Client: How does a small helical binder grip a surface that mixes aromatic rings, polar groups and arginines, much of it on loops?

Consultant: It has to cover the rings while finding partners for the polar groups it takes out of water. Which side chains do you start with?

Client: The target is an actinomycete DUF6193 family natural product biosynthesis protein: MLTRRGEVVELGPARVVAAEWQWLRQRADETDRPSHRALIEAAYDEPRLRQLYPYMSHSVLNFSTTTGYPFSPSPVSLGALGSHSNFRVWRRSEVLGETATAAQAVALAVSHLPADLGPAVAGRYEA

The starting design is an 88-residue minibinder: MNHEDFSQEEKHDIYDFLSNDDFFDEAMEIDDDEELMKFLKQISEHFDNKDLLMFVLKNEIEFYKNEGMMPEYLKFLERLLKVAEKNQ

In silico complex, binder last:
């Protein structure tokens, strides 16, 4: 996989995505934020989101269609609101709804995903 | 800048910071502008790779501008970027 000539052998995109989910889920287990953990685990259980590259900024879980930076615009974004078990779903600047559970937030998000959305691809996003 | 020049560990360090609200929450509690700027300077100095920090901040700022959400967090990022650029 990796070479010792000072080069980094890049993993295929599916392995990069899986590794990033593993990192994110491990990080969520290490923090004392139950709503963040609930959101990340619910999203990981959903195949249509699990195929995308996840990143969390502030309290918002986002998804990139590319594995490299800069990331794509997120097709949907999921937020854990404050210290309560309330969740919010966005598409761009549009609030799609709020839900009482992470599973409901993921279901709402999935209902708004583009039909032709496929696995994240290698490289950076180019508009 | 080519993001391919940065390691996954360096990106994870910055994204671990971005996913942690403690610094943002602390910044929101500081009333004095001089004290706030000192705090933001300390944050920027934590990162060894200032070029990567600024690159990530610029893209995160663009993201939050385009998504139209979390205006106080956007302001925090903009101030942090300004401090990081000033210390180049």
């Amino acid at each position: 996989m990796l070479t010792r000539r000072g080069e980094v052998v890049e993993l295929g995109p599916a392995r990069v995505v899986a590794a990033e989910w593993q990192w994110l889920r491990q990080r969520a287990d290490e923090t004392d934020r139950p709503s963040h953990r609930a959101l990340i685990e619910a999203a990981y259980d959903e195949p249509r989101l699990r195929q995308l590259y996840p990143y969390m900024s502030h309290s918002v879980l986002n998804f990139s269609t590319t594995t490299g930076y800069p990331f794509s615009p997120s097709p949907v974004s999921l937020g854990a609101l404050g210290s309560h078990s309330n969740f919010r779903v966005w598409r761009r600047s549009e609030v799609l709804g709020e839900t009482a559970t992470a599973a409901q937030a993921v279901a709402l998000a999935v209902s708004h995903l583009p039909a032709d959305l496929g696995p994240a691809v290698a490289g950076r996003y180019e508009a | 800048m080519n993001h391919e020049d940065f390691s996954q560990e360096e990106k994870h360090d910055i994204y671990d910071f971005l996913s942690n609200d403690d610094f943002f929450d602390e910044a929101m509690e500081i009333d004095d502008d001089e004290e706030l700027m000192k705090f933001l300077k300390q944050i920027s100095e934590h990162f060894d790779n200032k070029d990567l920090l600024m690159f990530v901040l610029k893209n995160e700022i663009e993201f939050y501008k385009n998504e139209g959400m979390m205006p106080e967090y956007l302001k925090f990022l903009e101030r942090l970027l300004k401090v990081a650029e000033k210390n180049q």

Consultant: All structures and binding changes here are computed, with nothing measured at the bench. Each trial makes substitutions in the binder and is compared with the current lead, initially your starting design.

Client: The first trial is D22E+Y73N. Asp22 forms a salt bridge with target Arg33, and Tyr73 rests against target His58. Should I expect a boost in binding?

Consultant: No, expect a decline. No reliable pose emerges. Losing the ring beside the histidine or lengthening the acid could be responsible.

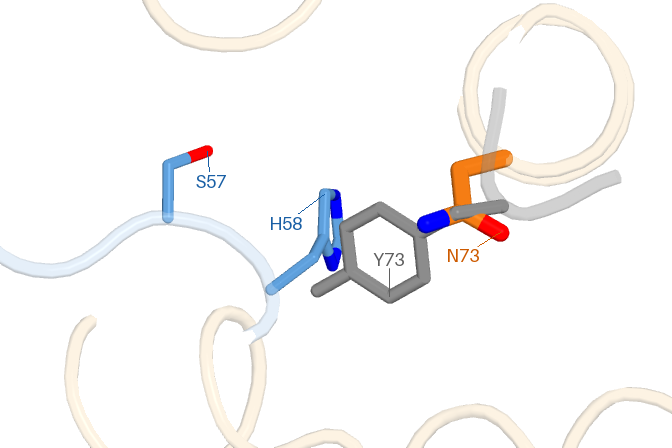
Y73N near target Ser57 and His58, with the old side chain gray, the new one orange and target residues blue. In every panel, a dashed line is a polar contact in that particular model; the text follows the consensus of the predictions, so the two can differ.

Client: In H3S+M69F, His3 has no steady partner and Met69 lies against target Trp90. Should this pair go into the affinity-maturation round?

Consultant: No, it is predicted to undermine binding. The binder's placement becomes uncertain. A rigid ring may fit less readily than flexible methionine, though the substitutions cannot be separated.

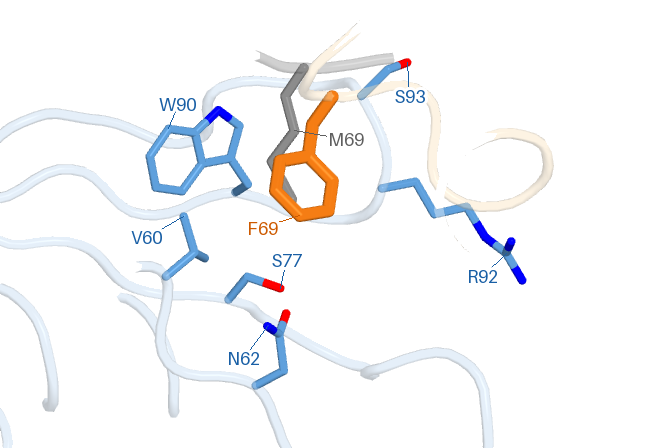
M69F near target Trp90, Arg92 and Ser93.

Client: Leu18 makes a backbone hydrogen bond with target His58, and Tyr64 hydrogen-bonds to target Ser57. True or false: L18A+Y64E would cost some binding.

Consultant: True, a loss is predicted, with no dependable pose. Alanine keeps the backbone groups, so I suspect lost side-chain bulk or the new charge.

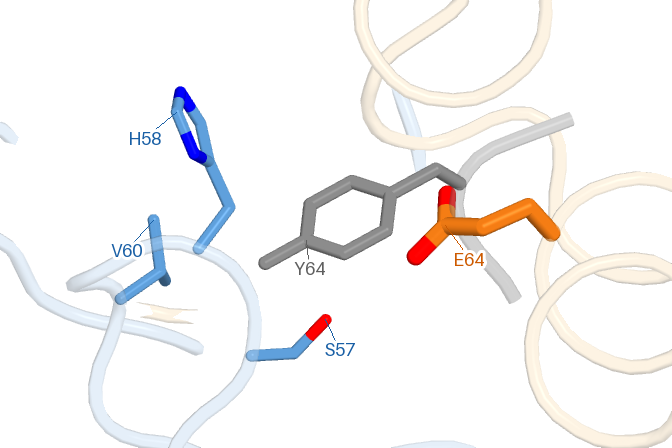
Y64E near target Ser57, His58 and Val60.

Client: F55L+Y64F alters that same tyrosine, plus Phe55, which leans on target Tyr69. Does it improve recognition?

Consultant: No, modelled recognition worsens, and the docking is unresolved. One substitution removes a ring and the other a hydroxyl; this trial cannot say which matters.

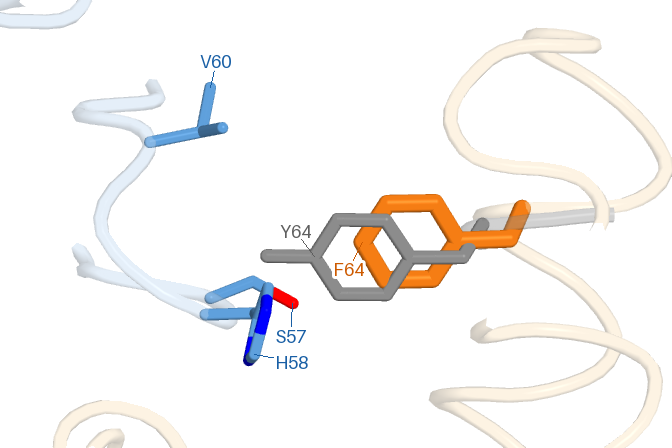
Y64F near target Ser57, His58 and Val60.

Client: Gln8 grazes target Glu20 and Tyr53, while Phe63 sits against target Asn62. If the current lead acquires Q8S+F63D, which way would binding move?

Consultant: Downward, the model suggests. There is no trustworthy pose, but swapping a ring for a small acid plausibly sacrifices packing.

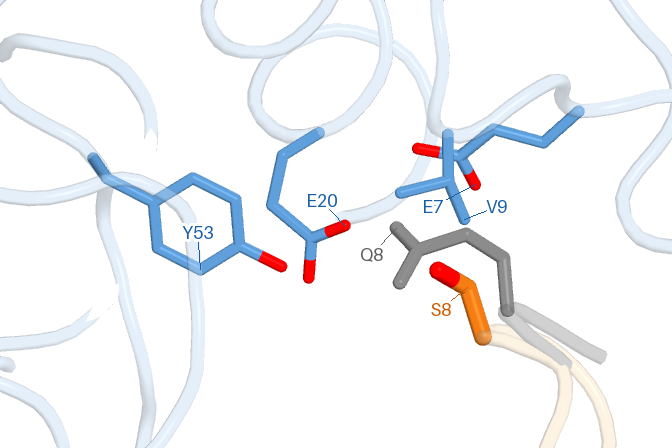
Q8S near target Glu20 and Tyr53.

Client: Asn59 touches target Tyr69, and Tyr73 still meets target His58. Should I expect N59W+Y73G to boost binding?

Consultant: No, expect a decline, again without a clear pose. Tryptophan may crowd the site, while glycine removes a side chain and tends to destabilize helices.

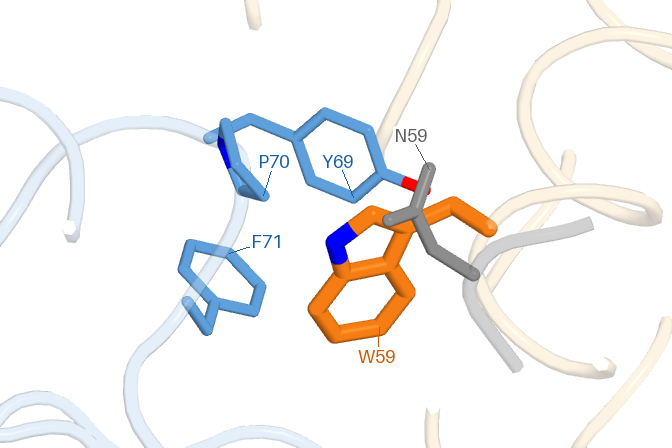
N59W near target Tyr69, Pro70 and Phe71.

Client: His12 hydrogen-bonds to target Glu20 and touches target Trp23; Ser19 contacts target Met56. Should H12L+S19T go into the maturation round?

Consultant: Yes, the predicted gain is large, and this becomes the current lead. The pose shifts. Leu12 nestles against the target's Arg5, Tyr69 and Phe71, while Thr19 lies on target Ser57 and shares a backbone hydrogen bond with target His58. Binder Gln8 now bonds to the backbone of target Thr67 and Tyr69, and binder Asp16 leaves target Trp23 and Arg27. Leucine probably suits the aromatic patch better than polar histidine, but threonine may share the credit.

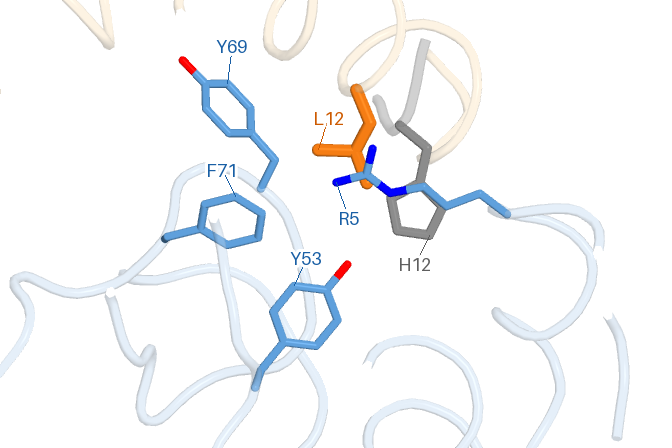
H12L near target Arg5, Tyr69 and Phe71, with the earlier binder laid onto the variant's pose.

Client: Gln8 has those backbone bonds. Tyr15 bonds to the backbone of target Met56 and touches target Tyr69 and Phe71. True or false: Q8F+Y15F would cost some binding.

Consultant: True, predicted binding drops. Both phenylalanines pack against target Tyr69 and Phe71, but neither side chain can hydrogen-bond. The added packing apparently fails to compensate.

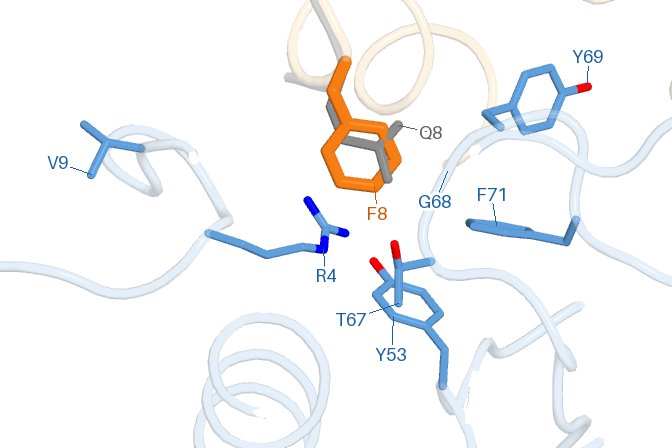
Q8F near target Thr67, Gly68, Tyr69 and Phe71.

Client: Leu12 sits in the aromatic patch, and Glu60 hydrogen-bonds to target Tyr69. Does L12W+E60F improve recognition?

Consultant: No, predicted recognition worsens sharply, leaving no credible pose. Two bulky rings may overfill the space around that tyrosine, and phenylalanine cannot replace the acid's hydrogen bond.

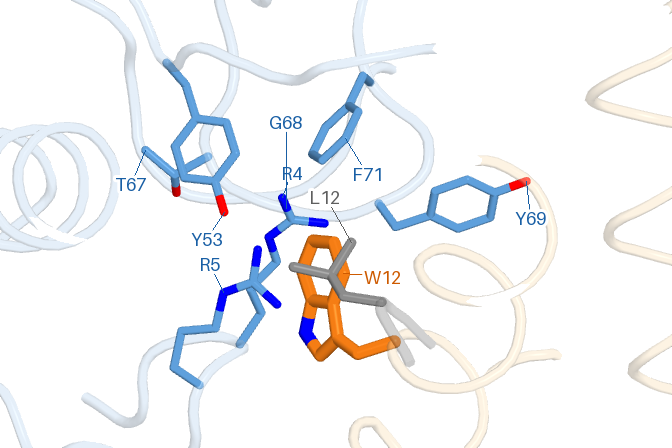
L12W near target Arg5, Tyr69 and Phe71.

Client: Thr19 meets target Ser57 and His58, and Phe55 covers target Tyr69 and Pro70. Where would T19Y+F55N move binding?

Consultant: Far downward in the prediction, with no settled pose. Tyrosine may be too large where the backbones approach, and asparagine offers little nonpolar surface. Either could be enough.

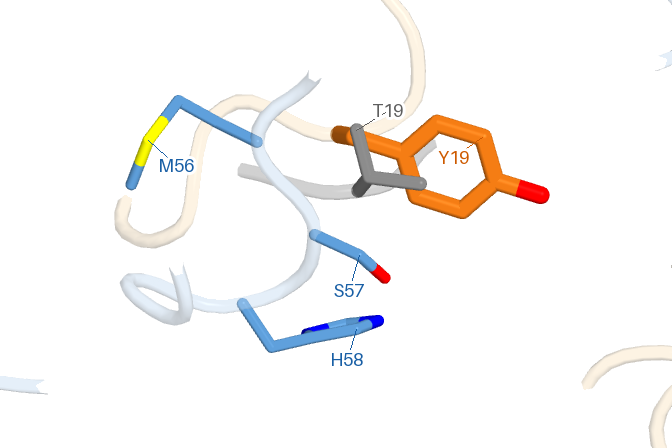
T19Y near target Met56, Ser57 and His58, with the variant laid onto the earlier design's pose.

Client: Leu12 touches target Arg5, Tyr69 and Phe71, and Tyr64 bonds to target Ser57. Should I expect a boost from L12I+Y64F?

Consultant: No, expect essentially no change, so the current lead stays. Ile12 keeps target Arg5 and Phe71, while Phe64 only brushes target Ser57 and His58. The hydroxyl looks dispensable in this pose. That casts some suspicion on F55L in the earlier pairing, although the starting pose differs.

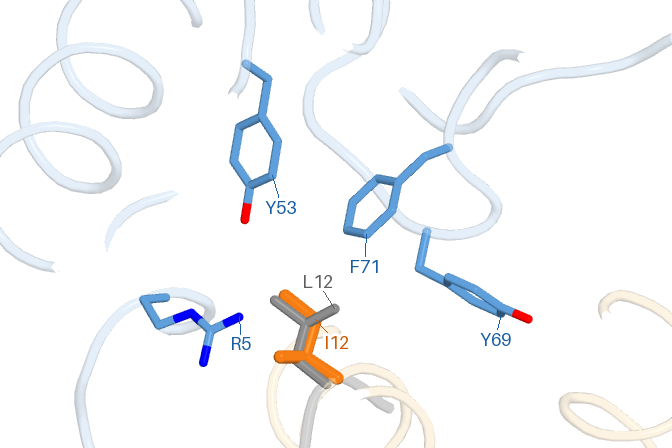
L12I near target Arg5, Tyr69 and Phe71.

Client: His3 now hydrogen-bonds to target Arg124, and Lys11 to the backbone of target Tyr69. Should H3D+K11E go into the round?

Consultant: It is optional, since modelled binding is about the same, and we leave it out. Asp3 has no stable contact. Glu11 still touches target Tyr69 and forms a salt bridge with target Arg124, perhaps offsetting the lost bonds.

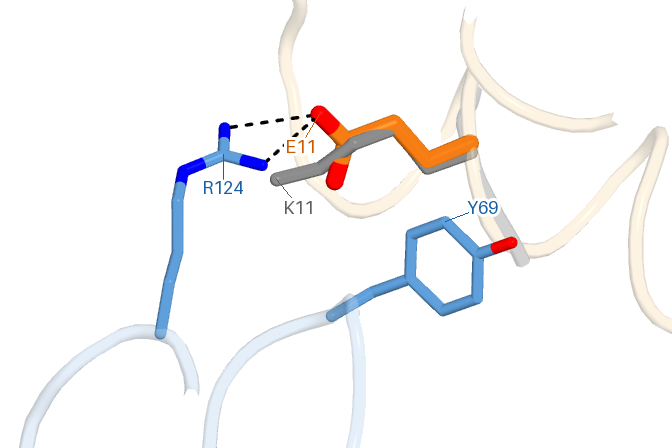
K11E near target Tyr69 and Arg124.

Client: Glu60 bonds to target Tyr69, and Phe63 now rests on target Pro73. True or false: E60D+F63Y would cost some binding.

Consultant: False, predicted binding holds level, and the current lead stands. Asp60 keeps the hydrogen bond, and Tyr63 packs against and bonds to target Tyr55. Binder Tyr15 loses its bond to target Met56, however, so gains and losses may cancel.

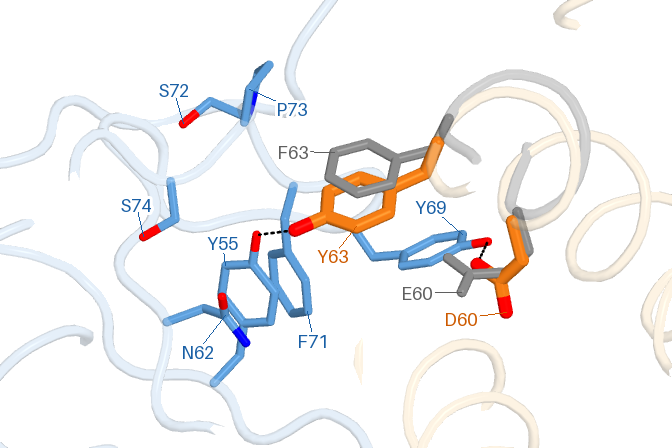
F63Y and E60D near target Tyr55, Tyr69 and Pro73.

Client: Gln8 bonds to the backbone of target Thr67 and Tyr69, and Tyr15 to that of target Met56. Does Q8M+Y15R improve recognition?

Consultant: No, computed recognition is about unchanged, so it is not adopted. Met8 packs on target Gly68, Tyr69 and Phe71. Arg15 preserves both the Met56 bond and the contacts with those target rings. Compared with Q8F+Y15F, this suggests that a donor at binder position 15 matters, or that methionine fits position 8 better than phenylalanine.

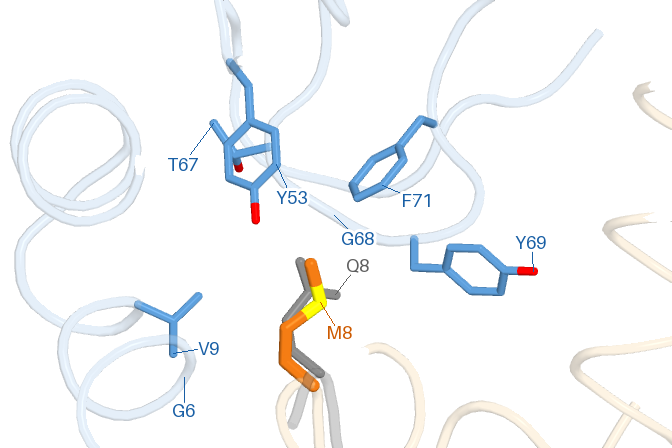
Q8M near target Gly68, Tyr69 and Phe71.

Client: Asn20 has no lasting contact, and Met69 now lies against target Arg92 and Ser93. Which way would N20D+M69R move binding?

Consultant: Upward, by the prediction, making this the current lead. Binder Arg69 lies on target Trp90 and bonds to the backbone of target Arg92, while Asp20 just grazes target His58. Elsewhere, binder Phe63 moves to target Tyr55 and binder Tyr73 gains a bond to target His58. Arginine's flat, charged tip suits a tryptophan face, a plausible explanation, though it is not tested alone.

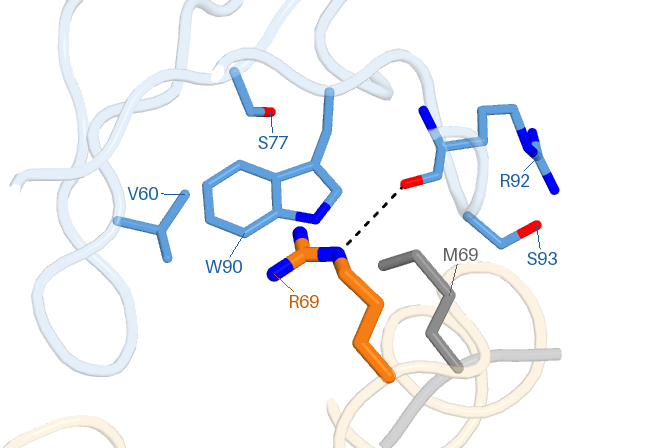
M69R near target Trp90, Arg92 and Ser93.

Client: Asp21 hydrogen-bonds to target His58 and Ser59, and Tyr73 also bonds to that histidine. Should I expect D21E+Y73F to boost binding?

Consultant: No, expect a decline. Glu21 keeps target Ser59 and gains a salt bridge with target Arg33, but leaves the histidine. Phe73 touches it without bonding. Stripping His58 of these polar partners may outweigh the new charge pair.

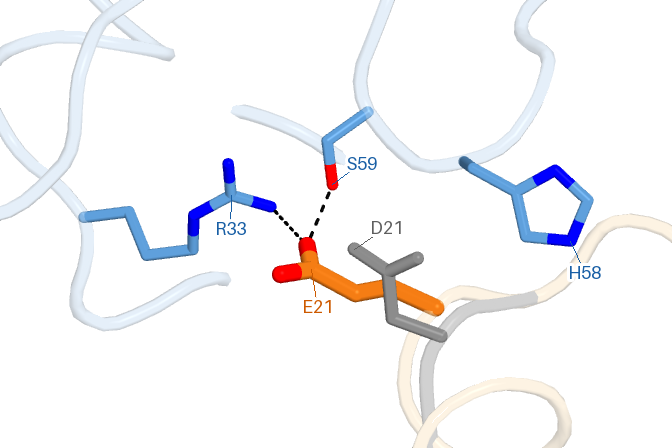
D21E near target Arg33, His58 and Ser59.

Client: Glu4 only skims target Arg124, and Phe63 rests on target Tyr55. Should E4D+F63W go into the round?

Consultant: Yes, it is predicted to boost binding and is carried forward. Asp4 forms a salt bridge with target Arg124. Trp63 hydrogen-bonds to target Tyr55 and packs on it and target Asn62. Binder Glu9 also pairs with target Arg4. The larger ring and the charge pairs could all contribute. Binder Tyr73 loses its hydrogen bond, which suggests that bond is not essential.

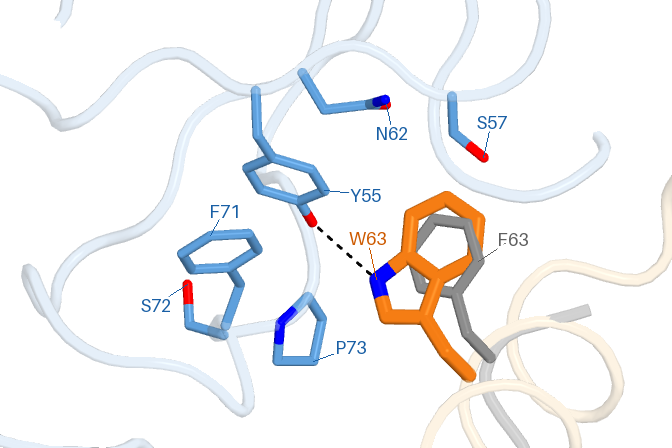
F63W near target Tyr55 and Asn62.

Client: Which design comes out best overall?

Consultant: The one carrying E4D+H12L+S19T+N20D+M69R+F63W. Its predicted binding is far better than the start's, with a confidently modelled interface: MNHDDFSQEEKLDIYDFLTDDDFFDEAMEIDDDEELMKFLKQISEHFDNKDLLMFVLKNEIEWYKNEGRMPEYLKFLERLLKVAEKNQ

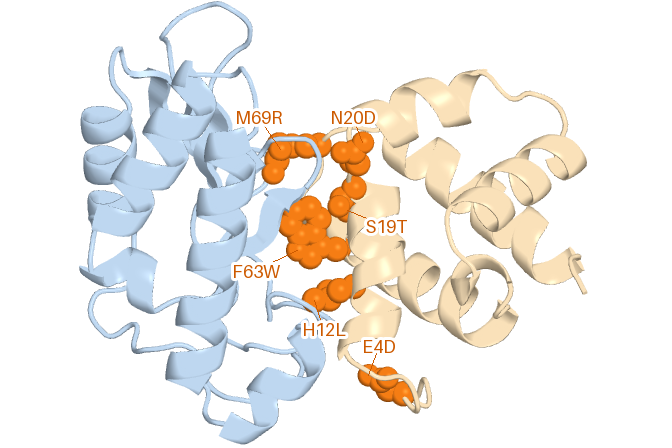
The whole final complex, with the target pale blue, the binder pale orange and side chains that differ from the start as orange spheres.

Client: So what does this target want from a binder?

Consultant: The predictions favor surrounding the target's Tyr69, Pro70 and Phe71. On the binder, that means a medium aliphatic side chain at 12, phenylalanine at 55, an acid at 60, and tyrosine or arginine at 15 to combine packing with a bond to the target's Met56 backbone. Position 8 accepts glutamine or methionine.

At the target's Ser57 to Ser59 stretch, they favor compact binder residues, Thr19 and Asp21, with Tyr73 alongside. Toward the edges, they favor binder Trp63 against target Tyr55, binder Arg69 on target Trp90, and acids facing the target's Arg4, Arg5 and Arg124.

They disfavor crowding binder positions 12, 19, 59 and 60 with large rings, removing the rings at 55, 63 and 73, and giving up the Asp21 bond to target His58. Because every substitution is tried in a pair, these preferences for individual positions remain inferences.